The starting design was a helical minibinder of 94 residues, lying against a mostly helical surface of a disease resistance N-terminal domain-containing protein from durum wheat (Triticum turgidum subsp. durum). All structures and binding effects described here were predicted, and none was measured.

Target sequence: MAAVLASLLGSCASKLKDIIIDEAILILGVEKELTKLLRRVELIQCCINDAEKRRTKEQAVNNWLGQLRDVIYDVDEILDVARCKGSKLLADHPSPSSGKSVACKGLSVSSCFCNIVPRRDVAVRIRSLNKKIENIANDKDIFDFQQ

Starting binder: GVDAIIKALGVTDPEKKKRYKKYYKEFEKVMEKFVESVKNDEADPEKFHQDYLAIFDDVDEEDEEDVQKLFDNSLEYYKKKSLKVVEELVKENN

Here is the predicted structure of the unmutated complex.
């Protein structure tokens, strides 16, 4: 129980490091936002052990850890969704044999418009999670956690 | 028009209407730039997607869902417009 959140954070950080260079993620164009997310997770890792010790005595710290846990689960979910959507985009990339026929140019244009929504959906969700985890990170200053 | 879409979203706040018209103008610029790039045989899918996503850098979090709906109402129009440009290019080169 007490070490569960530290383990979740470590797993999340490791998954983020691996996924940032994944071809399925690179095609979505979200590397900058994922790097930002990783930095914030690593910042929180610095104080997680102190926070876990204090949660049994301080209800506000316990609530803060609950919010953190929920965000970390949401991050884990979006990374799986992103990999899935990115893999689909890689599979749906047209492979034009000539590149000059109307059919090939039309397929490329259609692909650009079909891809714009899933790219937006992933990017907006990651941006929302970055804002949530930034707020959580700022709240740790209120608690004055020890390294 | 854009006014009809904004009204259909249920937006009555004059400041929201002003912001949404501004966001939609940026969306139109990105879409028309892409249409022109197709016409010139210079289309760059990644630049198109990054230009589109950059609009959201300035969109308030509370407006994001509305703005997505606002833009989605016009995406099919610009897809068809771009495809028509491809058809015209083939006719001109034939």
């Amino acid at each position: 129980m007490a070490a569960v959140l530290a383990s979740l954070l470590g797993s999340c950080a490791s998954k983020l490091k691996d996924i940032i260079i994944d071809e399925a993620i690179l095609i979505l164009g979200v590397e900058k936002e994922l790097t930002k997310l990783l930095r914030r997770v690593e910042l929180i890792q610095c104080c997680i052990n102190d926070a876990e010790k204090r949660r049994t005595k301080e209800q506000a710290v316990n609530n803060w850890l609950g919010q953190l846990r929920d965000v970390i689960y949401d991050v884990d979910e979006i990374l799986d969704v992103a990999r899935c959507k990115g893999s689909k985009l890689l599979a749906d990339h047209p492979s034009p044999s000539s590149g000059k026929s109307v059919a090939c140019k039309g397929l490329s244009v259609s692909s650009c418009f079909c891809n714009i929504v899933p790219r937006r959906d992933v990017a907006v969700r990651i941006r929302s999670l970055n804002k949530k985890i930034e707020n959580i990170a700022n709240d740790k200053d209120i608690f004055d956690f020890q390294q | 028009g854009v006014d009809a879409i904004i009204k259909a979203l249920g937006v009555t706040d004059p400041e929201k209407k002003k912001r949404y018209k501004k966001y939609y103008k940026e969306f139109e610029k990105v879409m028309e730039k892409f249409v022109e790039s197709v016409k010139n045989d210079e289309a760059d899918p990644e630049k198109f997607h990054q230009d589109y996503l950059a609009i959201f850098d300035d969109v308030d979090e509370e407006d994001e869902e509305d703005v997505q709906k606002l833009f989605d109402n016009s995406l099919e129009y610009y897809k068809k417009k771009s495809l028509k440009v491809v058809e015209e290019l083939v006719k001109e080169n034939n």

The binder's second, third and fourth helices formed the interface. Its Phe34, Phe48, Leu75 and Tyr78 gathered around a hydrophobic patch made of target Cys112, Phe113 and Ile116. Next to this patch, target Arg120 was surrounded by binder Tyr52, Leu53, Phe56, Gln68 and Asp72. Binder Asp41, Glu46 and Asp57 formed salt bridges with target Lys105, Arg119 and Arg127, respectively. Each variant was compared with the parent sequence, meaning the best design up to that point.

The first variant carried E61D and V86L, and predicted affinity was essentially unchanged. On the binder's fourth helix, Asp61 exchanged a glancing contact with target Ser128 for a salt bridge to Lys131, while Leu86 rested on target Lys105 as valine had. Exposed salt bridges often yield little, because water already solvates both charges well. Neither mutation was kept.

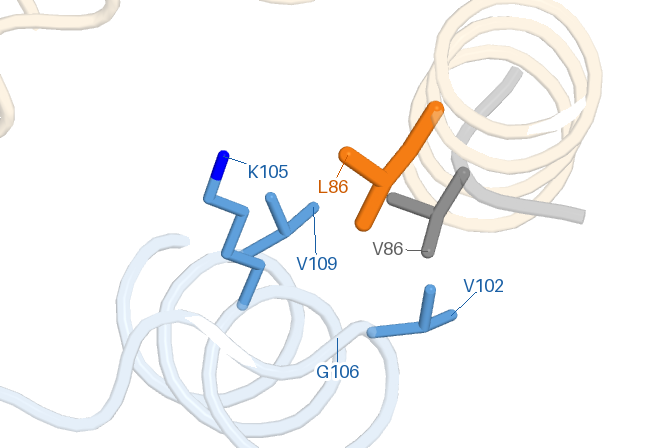
V86L beside target Lys105 and Val109, with the old side chain in gray, the new one in orange and target residues in blue. The close-ups each come from a single predicted structure, whose polar contacts are dashed; some don't hold up in repeat predictions, and the text doesn't count them.

With Y52Q and L75W, predicted affinity fell. Binder Gln52 preserved the hydrogen bond to target Arg120 but lost the tyrosine's packing against that residue and Ile116. Binder Trp75 reached beyond target Ile116 to Phe113 and Val117. The extra contacts may not have repaid the loss of the tyrosine ring, and the parent sequence stood.

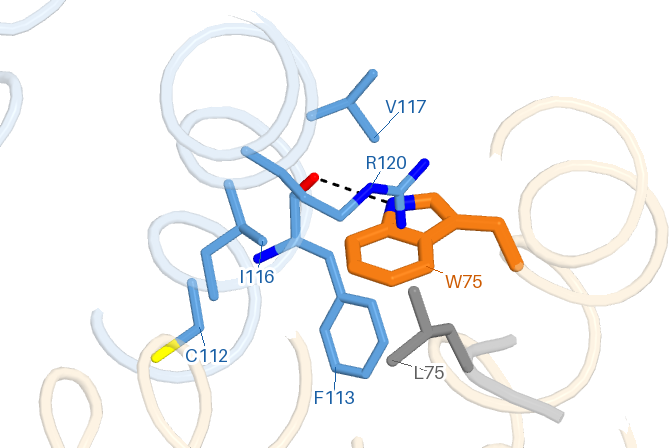
L75W near target Phe113, Ile116 and Val117.

Combining P45V with S82Y also lowered predicted affinity. Binder Val45 touched target Cys112 as proline had, and Tyr82 turned a marginal contact into packing on target Val109 and Phe113, with a hydrogen bond to the Leu107 backbone. However, binder Val38, Phe48 and Leu75 each lost a contact, suggesting that the added bulk disturbed the surrounding fit. The pair was dropped.

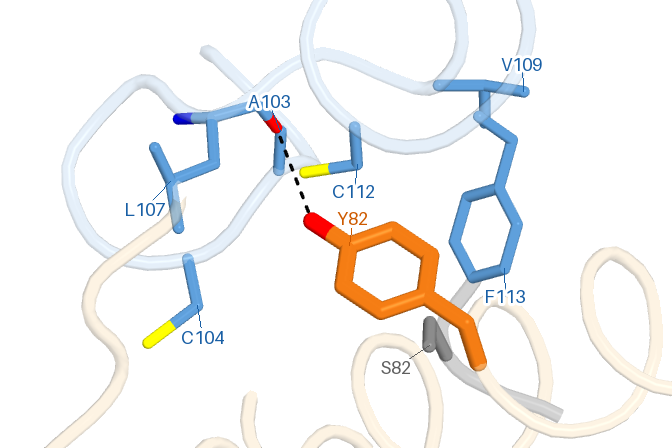
S82Y among target Leu107, Val109 and Phe113.

Predicted affinity fell for L53V with D72L, which were likewise discarded. The shorter binder Val53 still met target Arg120 but no longer reached Ala123. Binder Leu72 gave up the salt bridge to Arg120 and only grazed target Val117, and the hydrogen bond from binder Tyr52 disappeared. Depriving the arginine of these polar partners was a plausible cost.

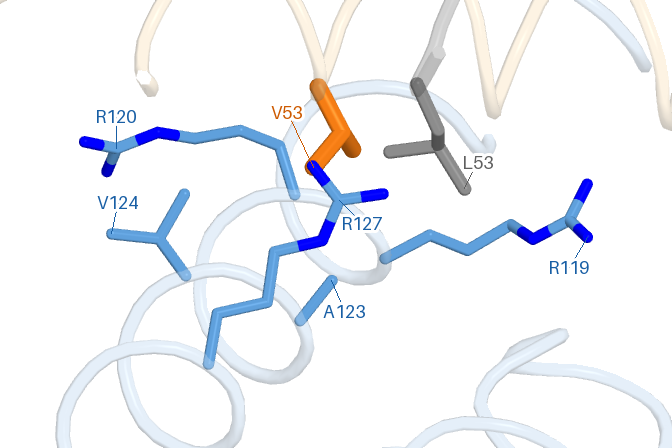
L53V facing target Arg120, Ala123 and Arg127.

The next variant, E61W with Y78F, brought a large fall in predicted affinity and was not retained. In the parent sequence, binder Glu61 had brushed target Ser128 and binder Tyr78 had lain against target Phe113. The variant could not be placed reliably on the target, so contacts offered no explanation.

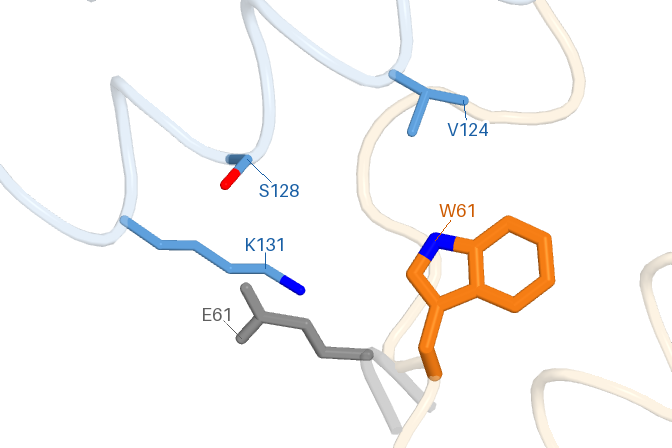
E61W, with the variant laid onto the parent's pose, near target Val124, Ser128 and Lys131.

H49R and L83S together made predicted affinity fall sharply. His49, on the binder's third helix, had hydrogen-bonded to target Arg119 and the Cys112 backbone. Arginine lost both bonds and put a positive charge close to Arg119. Binder Ser83 surrendered the leucine's packing on target Gly106 and most of that on Val109. Repulsion and lost hydrophobic contact probably both contributed, and neither mutation was kept.

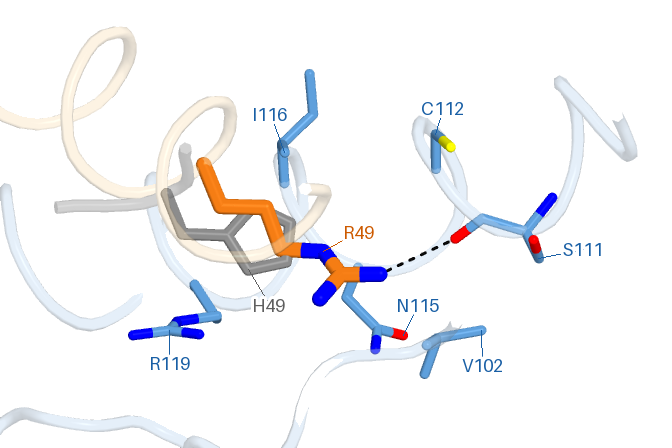
H49R beside target Cys112, Asn115, Ile116 and Arg119.

Pairing H49F with F56N left predicted affinity about level. Binder Phe49 traded the histidine's hydrogen bonds for packing against target Arg119 and Arg120, whereas Asn56 lost its predecessor's hold on target Arg120 and Val124. A gain may have cancelled a loss, or both effects may have been small. The parent sequence stayed as it was.

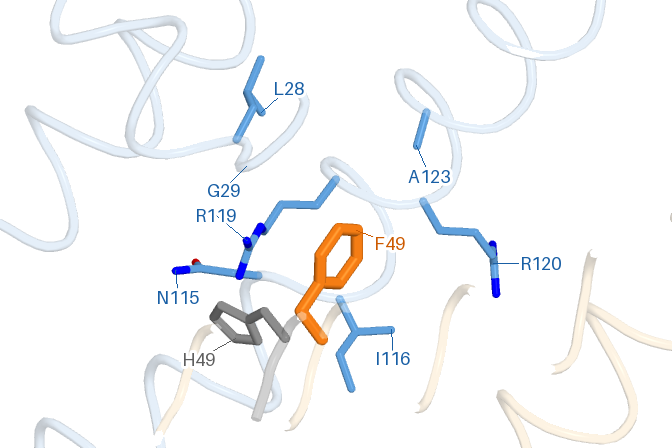
H49F near target Ile116, Arg119 and Arg120.

When H49F was combined with Q68Y, predicted affinity rose. Binder Phe49 again lay against target Arg119 and Arg120, and Tyr68 replaced the glutamine's contact with Arg120 with an aromatic one. Rings suit arginine because they can pack along its aliphatic stem or its flat, charged end. Binder Phe56 was also present this time, so the gain could not be assigned to a single mutation. This variant became the parent sequence.

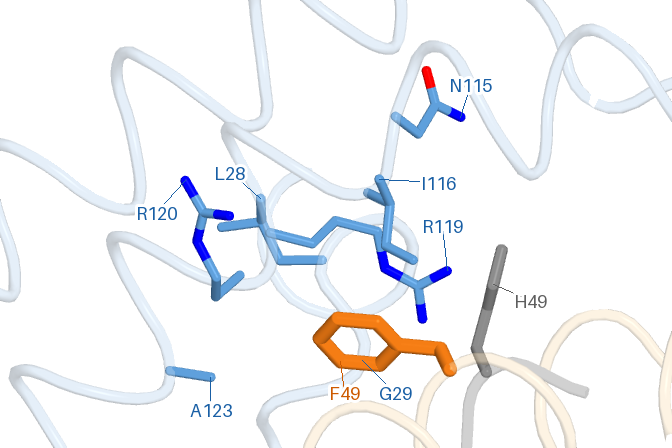
H49F with target Arg119, Arg120 and Ala123.

Adding A54L and V86I made no appreciable difference to predicted affinity. Binder position 54 only skimmed target Arg127 with either side chain. Binder Ile86 shifted from target Lys105 to Val109, while binder Val38 lost its own contact there. Packing seemed to have been redistributed more than increased, and the mutations were left behind.

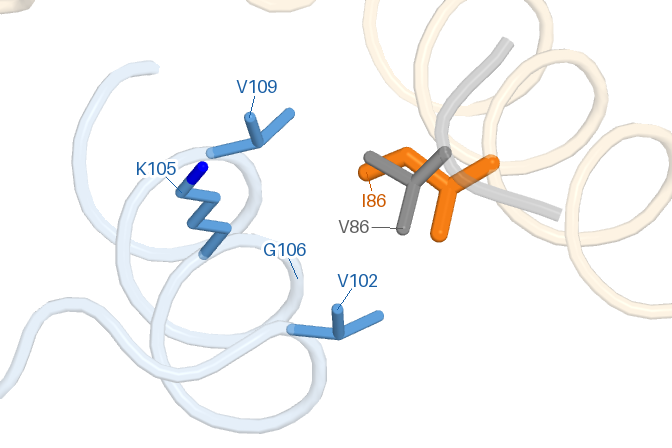
V86I beside target Lys105 and Val109.

For D57P with E64W, predicted affinity again held steady. Binder Pro57 lost the salt bridge to target Arg127, while Trp64 settled on target Val124 and Ser128, a surface the glutamate had scarcely reached. The new packing may have offset the lost charge pair. Neither mutation was adopted.

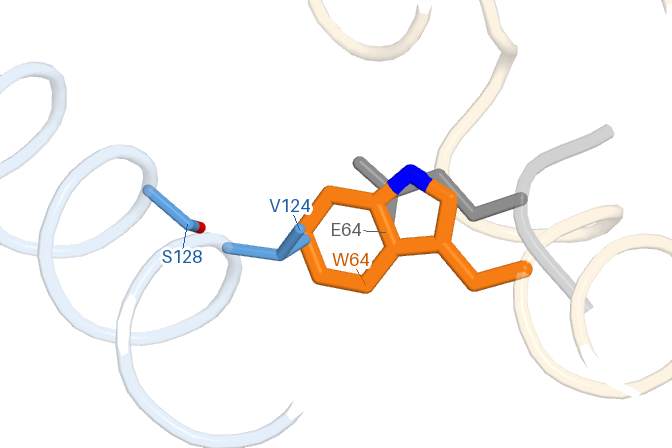
E64W next to target Val124 and Ser128.

F49M and Y78F lowered predicted affinity and were set aside. Binder Met49 contacted target Ile116 and Arg119 but left Arg120, and binder Phe78 stayed on target Phe113 without its hydroxyl. Loss of the ring at position 49 was a reasonable explanation, although both variants containing Y78F had fared worse, so the hydroxyl may also have mattered.

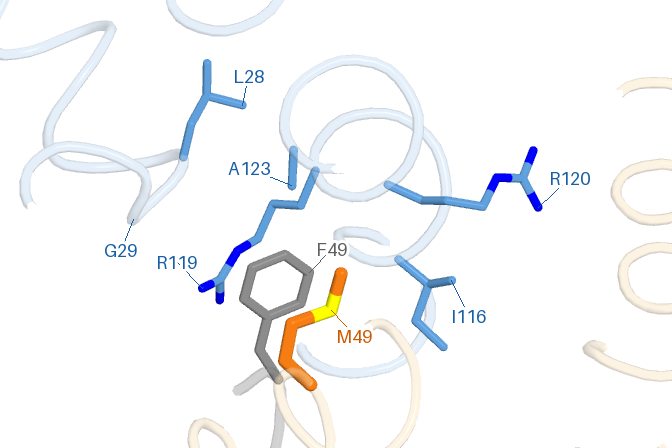
F49M among target Ile116, Arg119 and Arg120.

With F34L and K79E, predicted affinity rose. Leu34, on the binder's second helix, covered target Cys112 and Phe113 with a smaller side chain, and binder Met31 now reached Phe113 too. Binder Glu79 kept its contact with Phe113 but released target Ser110. Elsewhere, binder Pro45 gained target Ser111, and binder Glu46 switched its salt bridge from target Arg119 to Lys32. A closer hydrophobic fit or a better charge match to this basic surface could have been responsible. Both mutations entered the parent sequence.

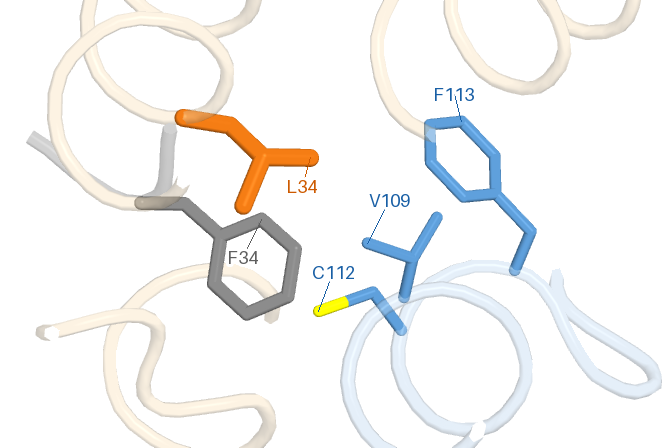
F34L facing target Val109, Cys112 and Phe113.

Introducing P45F and A54S caused predicted affinity to fall. Binder Phe45 kept target Cys112 and exchanged Ser111 for Ser108 and Val109, while Ser54 remained at the fringe of target Arg127. Binder Leu34 and Phe48 lost contacts with target Cys112 and Phe113, respectively. As with P45V, removing the proline coincided with poorer packing nearby, hinting that it helped position the third helix. The pair was not kept.

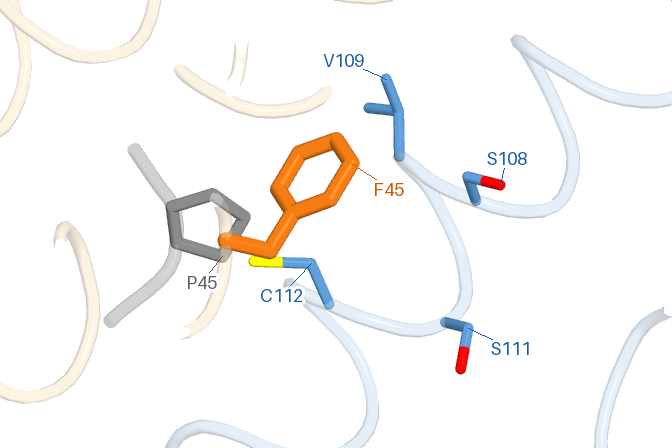
P45F near target Ser108, Val109, Ser111 and Cys112.

A steep fall in predicted affinity followed F49L with D57T. Binder Phe49 had spanned target Arg119, Arg120 and Ala123, but leucine reached only Arg119. Binder Thr57 lost the salt bridge to target Arg127 and a backbone hydrogen bond to Lys131. Because D57P had been tolerated, albeit alongside E64W, the missing ring seemed the likelier cause. The parent sequence was retained.

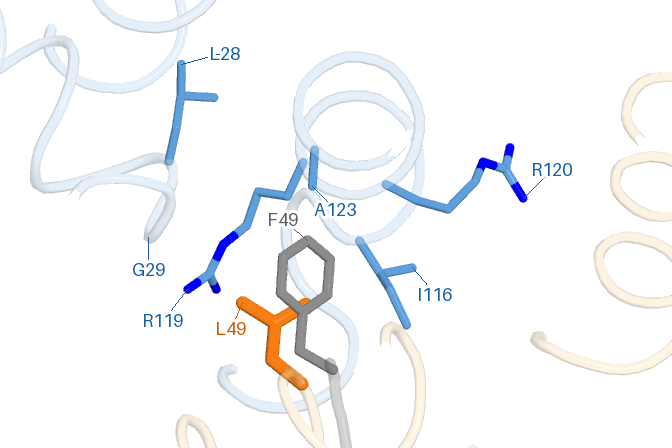
F49L beside target Arg119, Arg120 and Ala123.

The variant bearing D57E and V86E roughly matched the parent sequence in predicted affinity and did not replace it. Binder Glu57 conserved the salt bridge to target Arg127 and leaned on Lys131. Binder Glu86 left target Lys105 to contact Leu107 and hydrogen-bond to the backbone of Ser108 and Val109, perhaps recovering only the cost of shedding water from its charge.

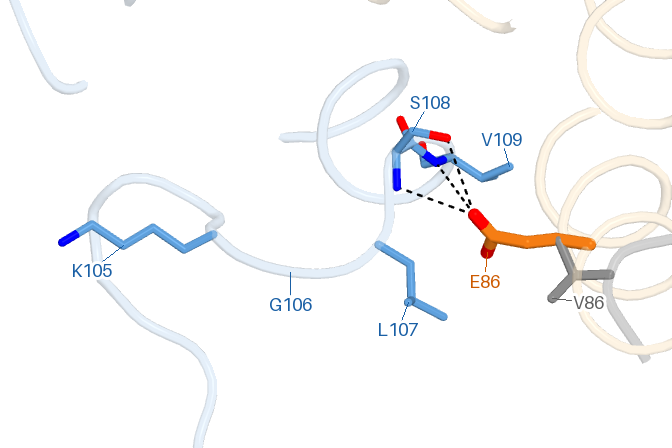
V86E alongside target Lys105, Leu107, Ser108 and Val109.

The best design overall carried F34L, H49F, Q68Y and K79E. Its interface was modelled with confidence, and its predicted affinity was far above that of the starting design.

Final binder: GVDAIIKALGVTDPEKKKRYKKYYKEFEKVMEKLVESVKNDEADPEKFFQDYLAIFDDVDEEDEEDVYKLFDNSLEYYEKKSLKVVEELVKENN

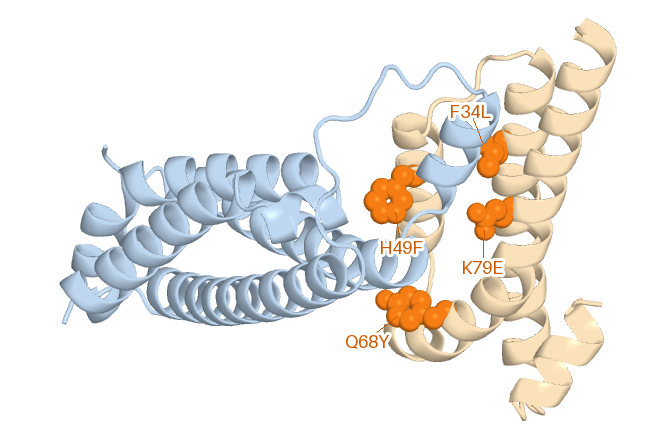
The final complex, with the target in pale blue, the binder in pale orange and side chains that differ from the start as orange spheres.

Taken together, the predictions favored a binder that served two neighboring surfaces. Target Val109, Cys112, Phe113 and Ile116 were best covered by closely fitting, largely hydrophobic side chains, namely binder Met31, Leu34, Pro45, Phe48, Leu75, Tyr78 and Leu83, with Glu79 alongside. Target Arg119 and Arg120 were best met by aromatic rings at binder positions 49, 52, 56 and 68, supported by Leu53 and the carboxylate of Asp72. Binder position 86 accepted varied side chains, and an acid at 57 suited target Arg127 without appearing indispensable. Since mutations came in pairs, these individual preferences remained inferences. The predictions argued against a positive or aliphatic side chain at binder position 49, against stripping rings or the salt bridge from around target Arg120, and against extra bulk at binder positions 45, 75 and 82, where new contacts came with the loss of established ones.